The binder covers a mixed surface on a PKD domain-containing protein from Nocardioides sp.: a patch rich in proline and leucine, and beside it an exposed strand edge studded with arginines. The starting design, a 63-residue minibinder, lays its first helix on the patch and pairs its first strand with the edge. All structures and outcomes here come from model predictions, not experiments.

Target: MLSAGLVATAMRRLEWRVPQLTVQPPGGATLVNLPTIVFAGGAQTQTLTTTLLTQAVTIEARPVSYAWDFGDGARLVTAKPGRPYPDLDVAHRYPRPGRFQVALATSFVGRFRAGDGPWRPIPGQLVLASTPQPLRVVEARPQLRGE

Starting binder: MTLEEIIQAAFYKFMKNNIGEADAVTITVVYEGKGKATVSFRAEADDEDISFSTVTIPAPPPR

Predicted complex (target, then binder):
Amino acid sequence: MLSAGLVATAMRRLEWRVPQLTVQPPGGATLVNLPTIVFAGGAQTQTLTTTLLTQAVTIEARPVSYAWDFGDGARLVTAKPGRPYPDLDVAHRYPRPGRFQVALATSFVGRFRAGDGPWRPIPGQLVLASTPQPLRVVEARPQLRGE
Amino acid sequence: MTLEEIIQAAFYKFMKNNIGEADAVTITVVYEGKGKATVSFRAEADDEDISFSTVTIPAPPPR
Repeated sequence: MLSAGLVATAMRRLEWRVPQLTVQPPGGATLVNLPTIVFAGGAQTQTLTTTLLTQAVTIEARPVSYAWDFGDGARLVTAKPGRPYPDLDVAHRYPRPGRFQVALATSFVGRFRAGDGPWRPIPGQLVLASTPQPLRVVEARPQLRGE
Repeated sequence: MTLEEIIQAAFYKFMKNNIGEADAVTITVVYEGKGKATVSFRAEADDEDISFSTVTIPAPPPR
């Protein structure tokens, strides 16, 4: 009676926490060719309970990939959510100045159980998209003086 | 630290002070000796300065 397909449809309609894109440096601007760091906050396994066909159903969503859109044509997919400064785990160097939208889409795989029953996989993936963040990229003109 | 790392560390500190509507930033690095560098940021829009900031950070000399 309770099919994996029905649960997959229900899963897309639940209010999951969307992993949040953080861009560093903060403040909406970075420099040409200086690494701009991105990482996801709140990117852990989530569990929600709902009622389907009069049954209590527990649904678990586990993050499995992170798709980064840097807004300048560059895209990257990683298995891990990135790390904050000073790590350059997930970073992008913008080659030109401009204004861009930086975005994160996190993909989750799901599994479910009815009551105390066994866990069953949910087909497909759930994709949750962060709010895009504007980023200004400005030219940097380094000058070295002295020793 | 490399020059790039010095600039990156200093820029992260400078950014909270506002780059505003700047279309360019001139970055000057002066090694002070004794493991410190002074990094100055001059933010410009339309060839006019809109902000200036200076930070001193730990930075051994480049190798």

Each candidate makes a few swaps in the incumbent, the best design so far, and is compared with it. Swaps always name binder residues.

## Candidate 1

Does K16->A + T26->D make this binder stickier to the target? Yes, it is predicted to be stickier, and it becomes the incumbent. In the first strand, T26 rests on target Q143, whereas D26 forms a salt bridge with target R141, a natural use for an acid on this basic edge. In the second helix, K16 has no steady partner, and the smaller alanine grazes the target's P25 to G27 loop. Binder E21 also gains bridges to target R99 and R136. Either swap could be responsible.

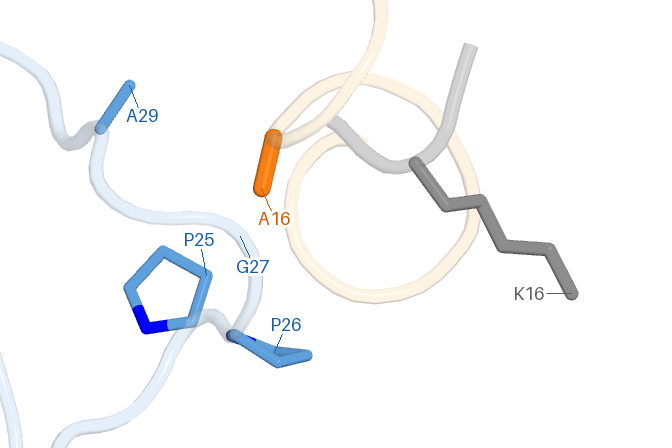
K16->A near target P25, P26, G27 and A29, with the old side chain gray, the new one orange and target residues blue. Here and below, any dashes link polar atoms that lie close in one sampled model; the description keeps to bonds found in a majority of the models.

## Candidate 2

Does Y12->M + T28->E weaken or strengthen the association? It strengthens it in the model, and both swaps carry forward. On the first helix, methionine gives up tyrosine's hydrogen bonds and its contact with target I37, but keeps target Q24, P25 and Y85 and adds P26. A flexible, nonpolar chain plausibly suits these prolines. On the strand, E28 adds a salt bridge to target R145, which threonine only leans on.

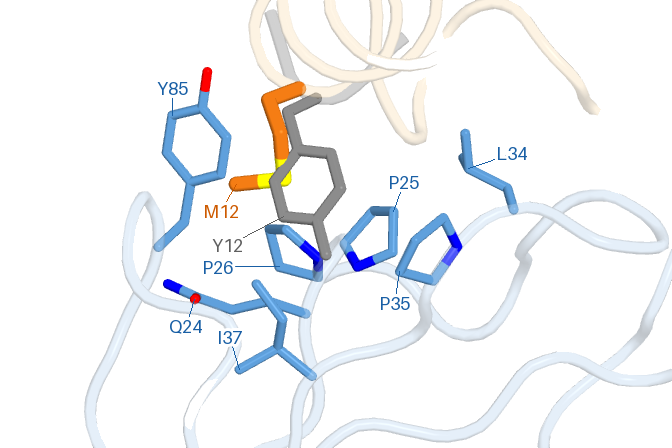
Y12->M among target Q24, P25, P26, I37 and Y85.

## Candidate 3

Gain, loss or no change from E4->K + V29->A? A large predicted loss. Early in the first helix, lysine turns a salt bridge with target R93 into a meeting of like charges. On the strand, A29 keeps valine's backbone hydrogen bonds but no longer reaches target L144. Both changes look costly, though their shares are unknown.

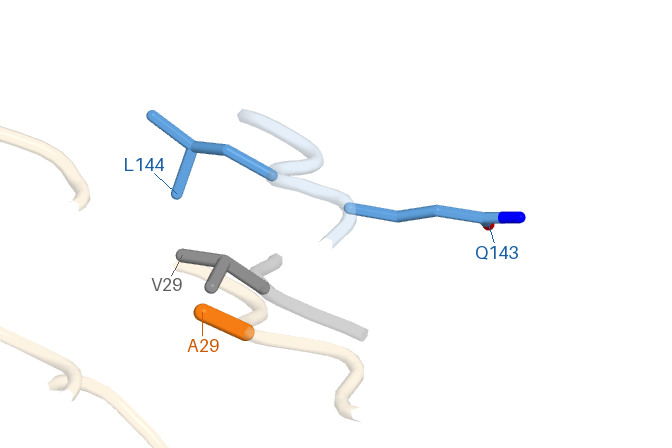
V29->A beside target Q143 and L144.

## Candidate 4

Would E28->L + V29->A disrupt binding? Yes, predicted binding suffers. L28 trades the bridge to target R145 for contact with target Q143. This time A29 loses its backbone bonds as well as its packing on target L144, suggesting that this end of the strand pairing loosens.

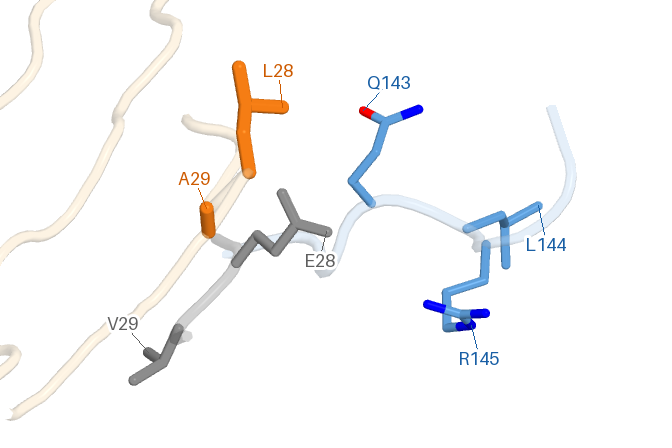
E28->L + V29->A along target Q143, L144 and R145.

## Candidate 5

Does Q8->L + E44->K cost us anything in binding? No, it gains predicted binding and takes over as incumbent. On the first helix, leucine drops glutamine's hydrogen bond to the backbone of target P35 but adds target P25 to its contacts with L34 and Y85, all good nonpolar partners. In the second strand, K44 replaces a bridge to target R141 with a like charge. That looks unfavorable, so leucine is the likelier source of the gain.

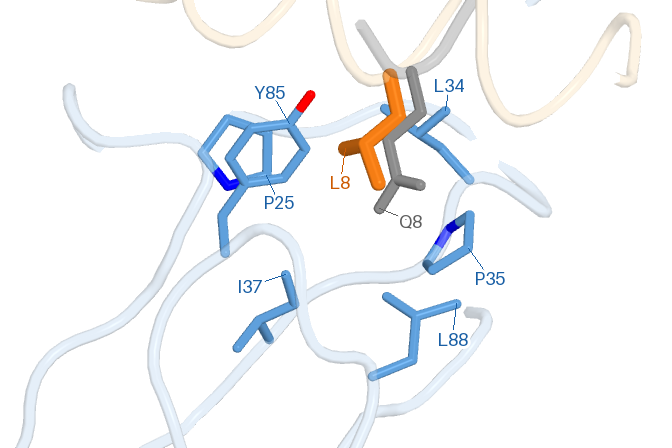
Q8->L amid target P25, L34, P35 and Y85.

## Candidate 6

Is A16->M + I27->L an upgrade or a downgrade? A predicted downgrade. A16 nestles against target G27 and A29, while methionine only brushes G27, perhaps for lack of room. L27 retains the backbone bonds to target R141 and Q143, although leucine generally favors strands less than the beta-branched isoleucine does.

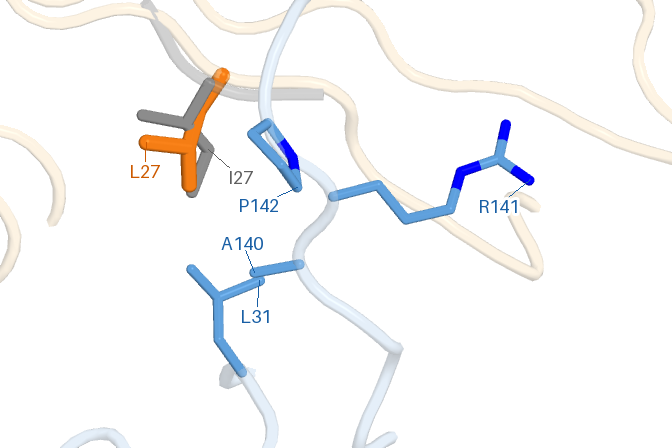
I27->L near target L31, A140, R141 and P142.

## Candidate 7

Does M12->I + A24->F + E28->R make the binder stickier? No, the model finds it less sticky. The shorter I12 loses target Q24 and P26, and binder L8 slips off target P25. On the strand, F24 adds target E139 to alanine's contact with R141, while R28 brings a positive charge near target R145. Thinner helix packing and the charge are both plausible causes.

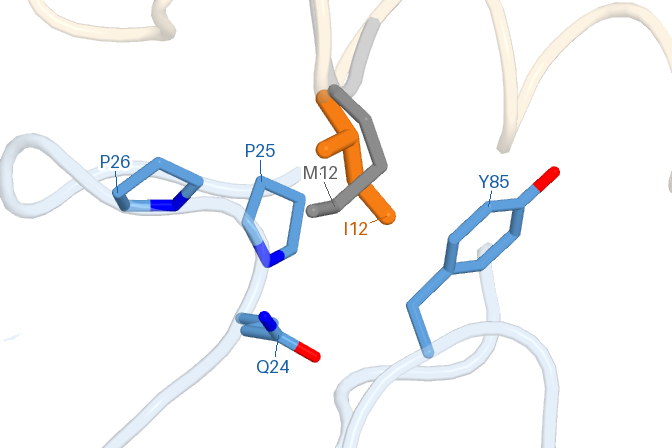
M12->I facing target Q24, P25, P26 and Y85.

## Candidate 8

Does F11->V + I27->Q weaken or strengthen the association? It weakens it sharply in the prediction. In mid-helix, valine keeps phenylalanine's contacts with target P25, L31 and L34 but loses T30, and binder I7 and L8 each lose a contact. Q27 preserves the backbone bonds but puts a polar group near nonpolar target residues. Valine's poor fit to helices may also matter.

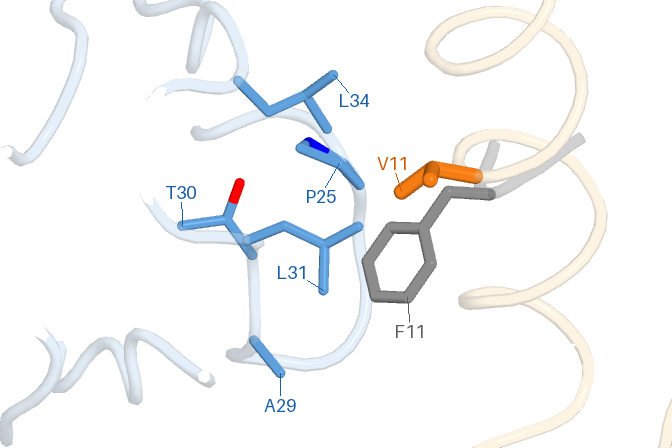
F11->V against target P25, T30, L31 and L34.

## Candidate 9

Gain, loss or no change from N17->D + E21->N? No real change is predicted, so the incumbent stays. Position 17, in the second helix, has no steady target contact either way. In the following loop, E21 only skims target R136 in this incumbent, and asparagine does the same.

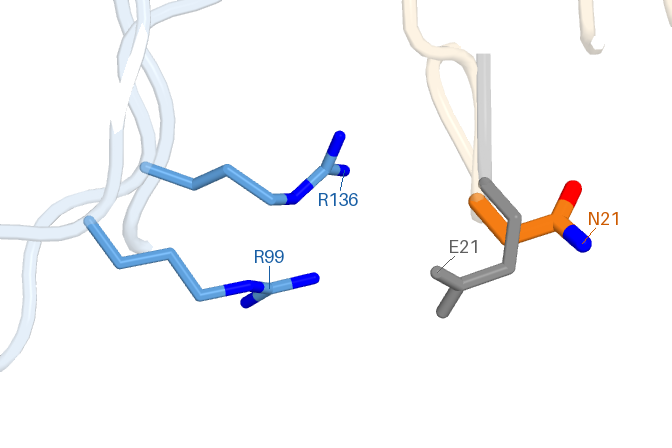
E21->N near target R99 and R136.

## Candidate 10

Would L3->T + A16->K + D26->M disrupt binding? Yes, predicted binding drops. M26 still lies against target R141 but cannot form a salt bridge, and K16 gives up alanine's fit against target G27 and A29. At the start of the first helix, T3 grazes target L144, where leucine has no steady contact. The result again hints at a small residue for 16 or an acid for 26.

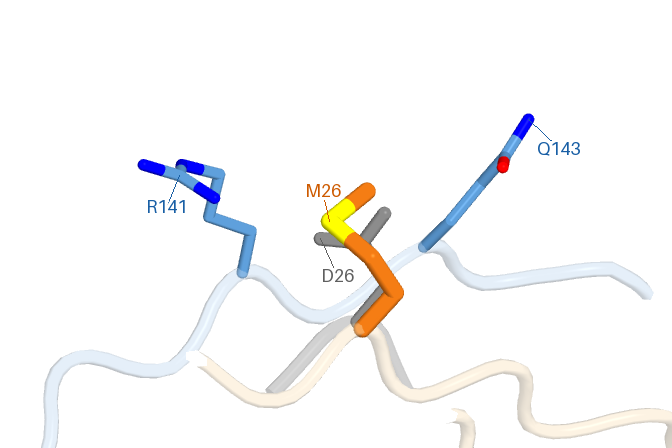
D26->M beside target R141 and Q143.

## Candidate 11

Does L8->V + V25->Q cost us anything in binding? Yes, the predicted loss is severe, and the model cannot place the binder with confidence. In the incumbent, L8 covers target P25, L34 and Y85, while strand residue V25 sits on target L31 and bonds to the backbone of E139 and R141. Shortening one and making the other polar may undermine both halves of the interface, but the new contacts are unknown.

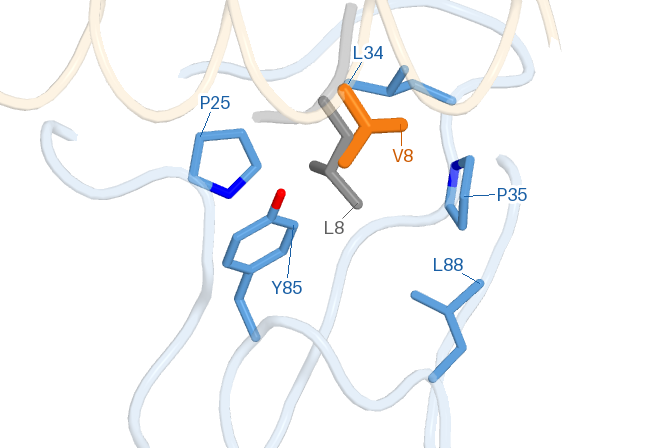
L8->V with target P25, L34, P35 and Y85.

## Candidate 12

Is A24->L + V29->I an upgrade or a downgrade? A predicted upgrade, and the new incumbent. L24 spreads over target E139 as well as R141, whose side chains have nonpolar stems. V29 has no steady contact in the outgoing design, whereas I29 packs against target L144 and restores the backbone bonds to Q143 and R145. The extra bulk seems to secure both ends of the strand.

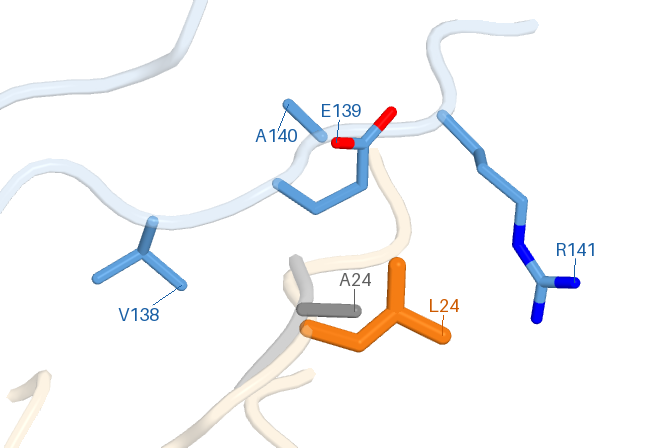
A24->L over target V138, E139, A140 and R141.

## Candidate 13

Does E21->N + I27->L + E28->Y make the binder stickier? No, it is predicted to be far less sticky. In this incumbent, E21 bridges to target R99 and E28 to target R145, and both bridges vanish. L27 moves from target P142 to A140, while binder I29 loses target L144 and a backbone bond. The strand appears to sit less well, though no single swap can be blamed.

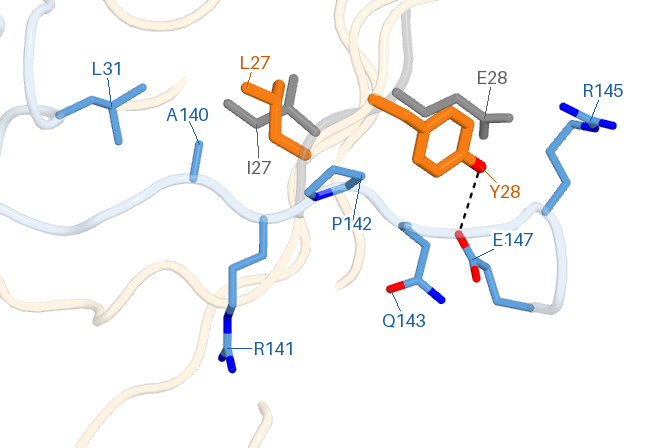
I27->L + E28->Y along target A140 to Q143 and R145.

## Candidate 14

Does D23->R + I29->L weaken or strengthen the association? The model shows a much weaker one, with a shifted pose. L29 lands on target A140, abandoning L144 and the backbone bonds to Q143 and R145, as if the strand has slid out of register. At the strand's start, D23 lightly touches target V138 and E139, while arginine only brushes target G27.

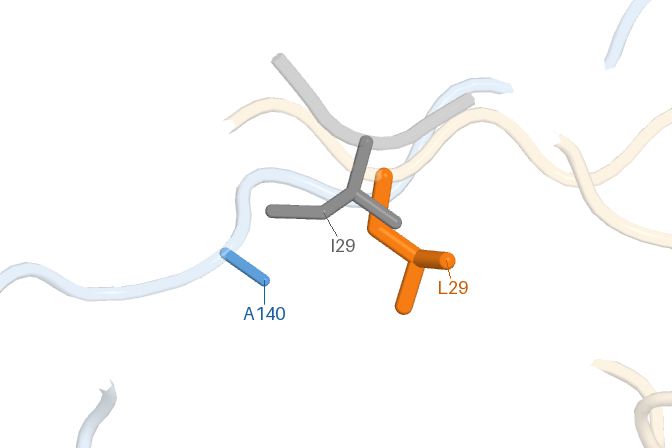
I29->L near target A140, with the old binder laid onto the new pose.

## Candidate 15

Gain, loss or no change from G20->E + V30->T? Essentially no predicted change, and neither swap is kept. Position 20, in the second helix, hydrogen-bonds to target R136 through its backbone, which glutamate can also do. On the strand, T30 touches target R145 more lightly than valine, and binder E21 loses its bridge to target R99, at no evident net cost.

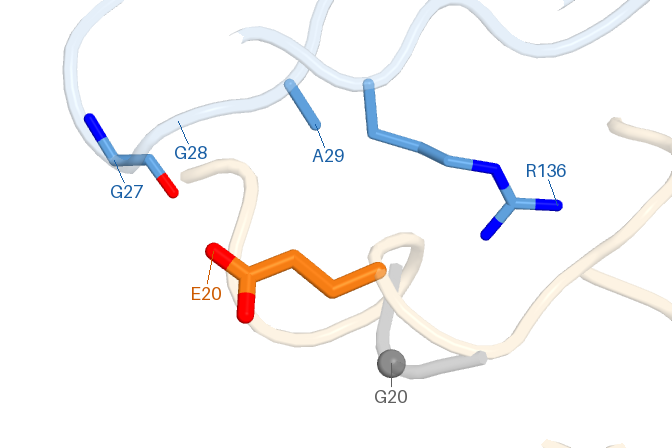
G20->E near target G27, A29 and R136.

## Candidate 16

Would N17->D + G20->E disrupt binding? Yes, badly, according to the prediction. The pose shifts, binder positions 20 and 22 lose their bonds to target R136, and position 17 still has no steady contact. Each swap appears in an earlier neutral candidate, so the combination may be the trouble: clustering D17, E20 and E21 could strain this short helix.

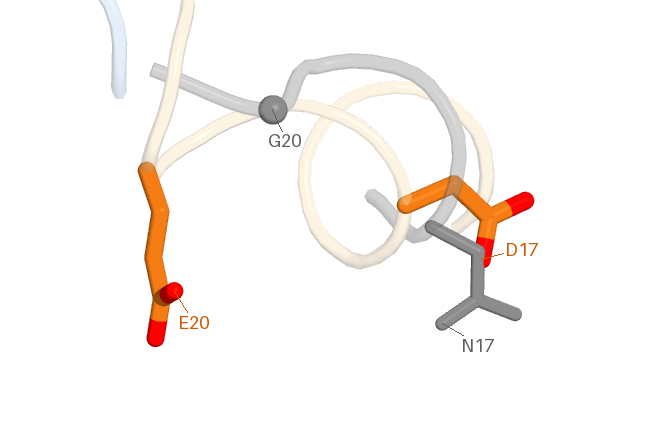
N17->D + G20->E, with the old binder laid onto the new pose and no target residue close enough to draw.

## Candidate 17

Does D23->Y + D26->W cost us anything in binding? Yes, a great deal of predicted binding. Tryptophan only grazes target R141, forfeiting aspartate's salt bridge. Y23 exchanges light contact with target V138 and E139 for light contact with R136, and binder G20 loses its bond to that arginine. Two acids leave a basic surface, and the rings seem to offer little in return.

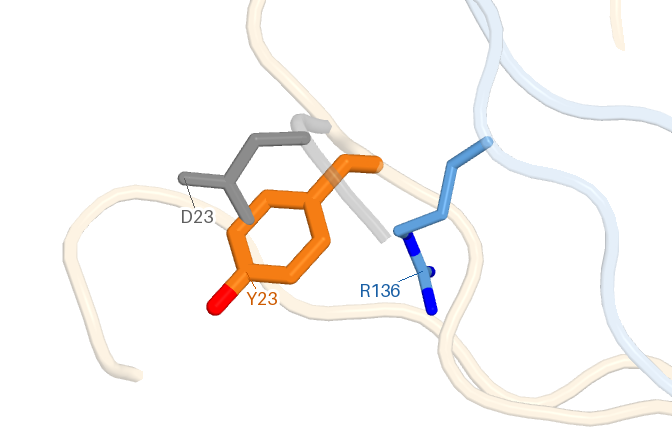
D23->Y near target R136, with the old binder laid onto the new pose.

## Candidate 18

Is F11->L + M15->G + E28->T an upgrade or a downgrade? A predicted upgrade, and all three swaps carry forward. L11 keeps only target P25 and L31 from phenylalanine's broader footprint. Between the helices, G15 replaces a methionine with no steady contact and grazes target P26. Binder A16 gains a backbone bond to that proline and binder I19 reaches target L31, so trimming bulk may let the second helix settle closer. T28 still rests on target R145, showing that the salt bridge there is dispensable in this setting.

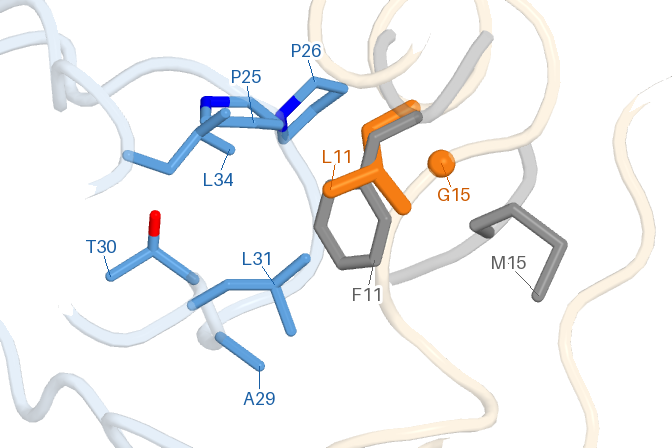
F11->L + M15->G facing target P25, P26, A29, L31 and L34.

## Candidate 19

Does E4->D + A9->K + G20->E make the binder stickier? No, it is predicted to be about equally sticky, and the incumbent stands. D4 preserves the bridge to target R93. Further along the helix, K9 leans on target Y85, which alanine hardly reaches. E20 keeps the bond to target R136 and adds contact with target A29. The extra packing brings no clear benefit.

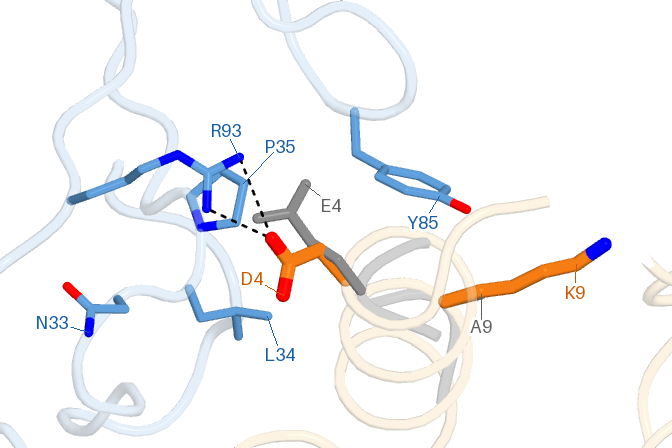
E4->D + A9->K near target P35, Y85 and R93.

## What the target favors

The best design is candidate 18, with a confidently modelled interface and far better predicted binding than the start.

Final binder: MTLEEIILAALMKFGANNIGEADLVDITIVYEGKGKATVSFRAKADDEDISFSTVTIPAPPPR

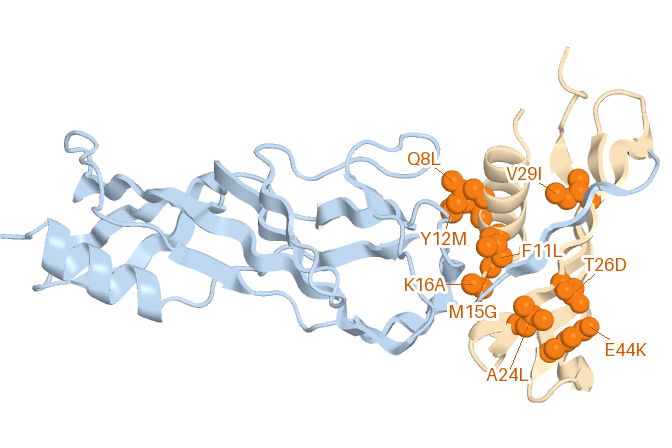
The final complex, target pale blue and binder pale orange, with side chains that differ from the start as orange spheres.

On the patch formed by target P25, P26, L31, L34 and Y85, the predictions favor nonpolar, helix-friendly binder residues: L8, L11 and M12, supported by I7 and I19. Small G15 and A16 seem to let the backbone approach the target's loop.

Along target E139 to R145, they favor a paired strand with beta-branched, nonpolar V25, I27 and I29, plus leucine at 24 and threonine or glutamate at 28. Acids suit binder position 4, opposite target R93, and position 26, opposite target R141. Since swaps always come in groups, each preference is an inference.

The predictions argue against valine or isoleucine in place of L8, L11 or M12, long side chains at 16, leucine at 27 or 29, alanine at 29 and glutamine at 25 or 27. They also disfavor positive charge at 4, 23 or 28, bulky rings at 23, 26 or 28, and acids at both 17 and 20.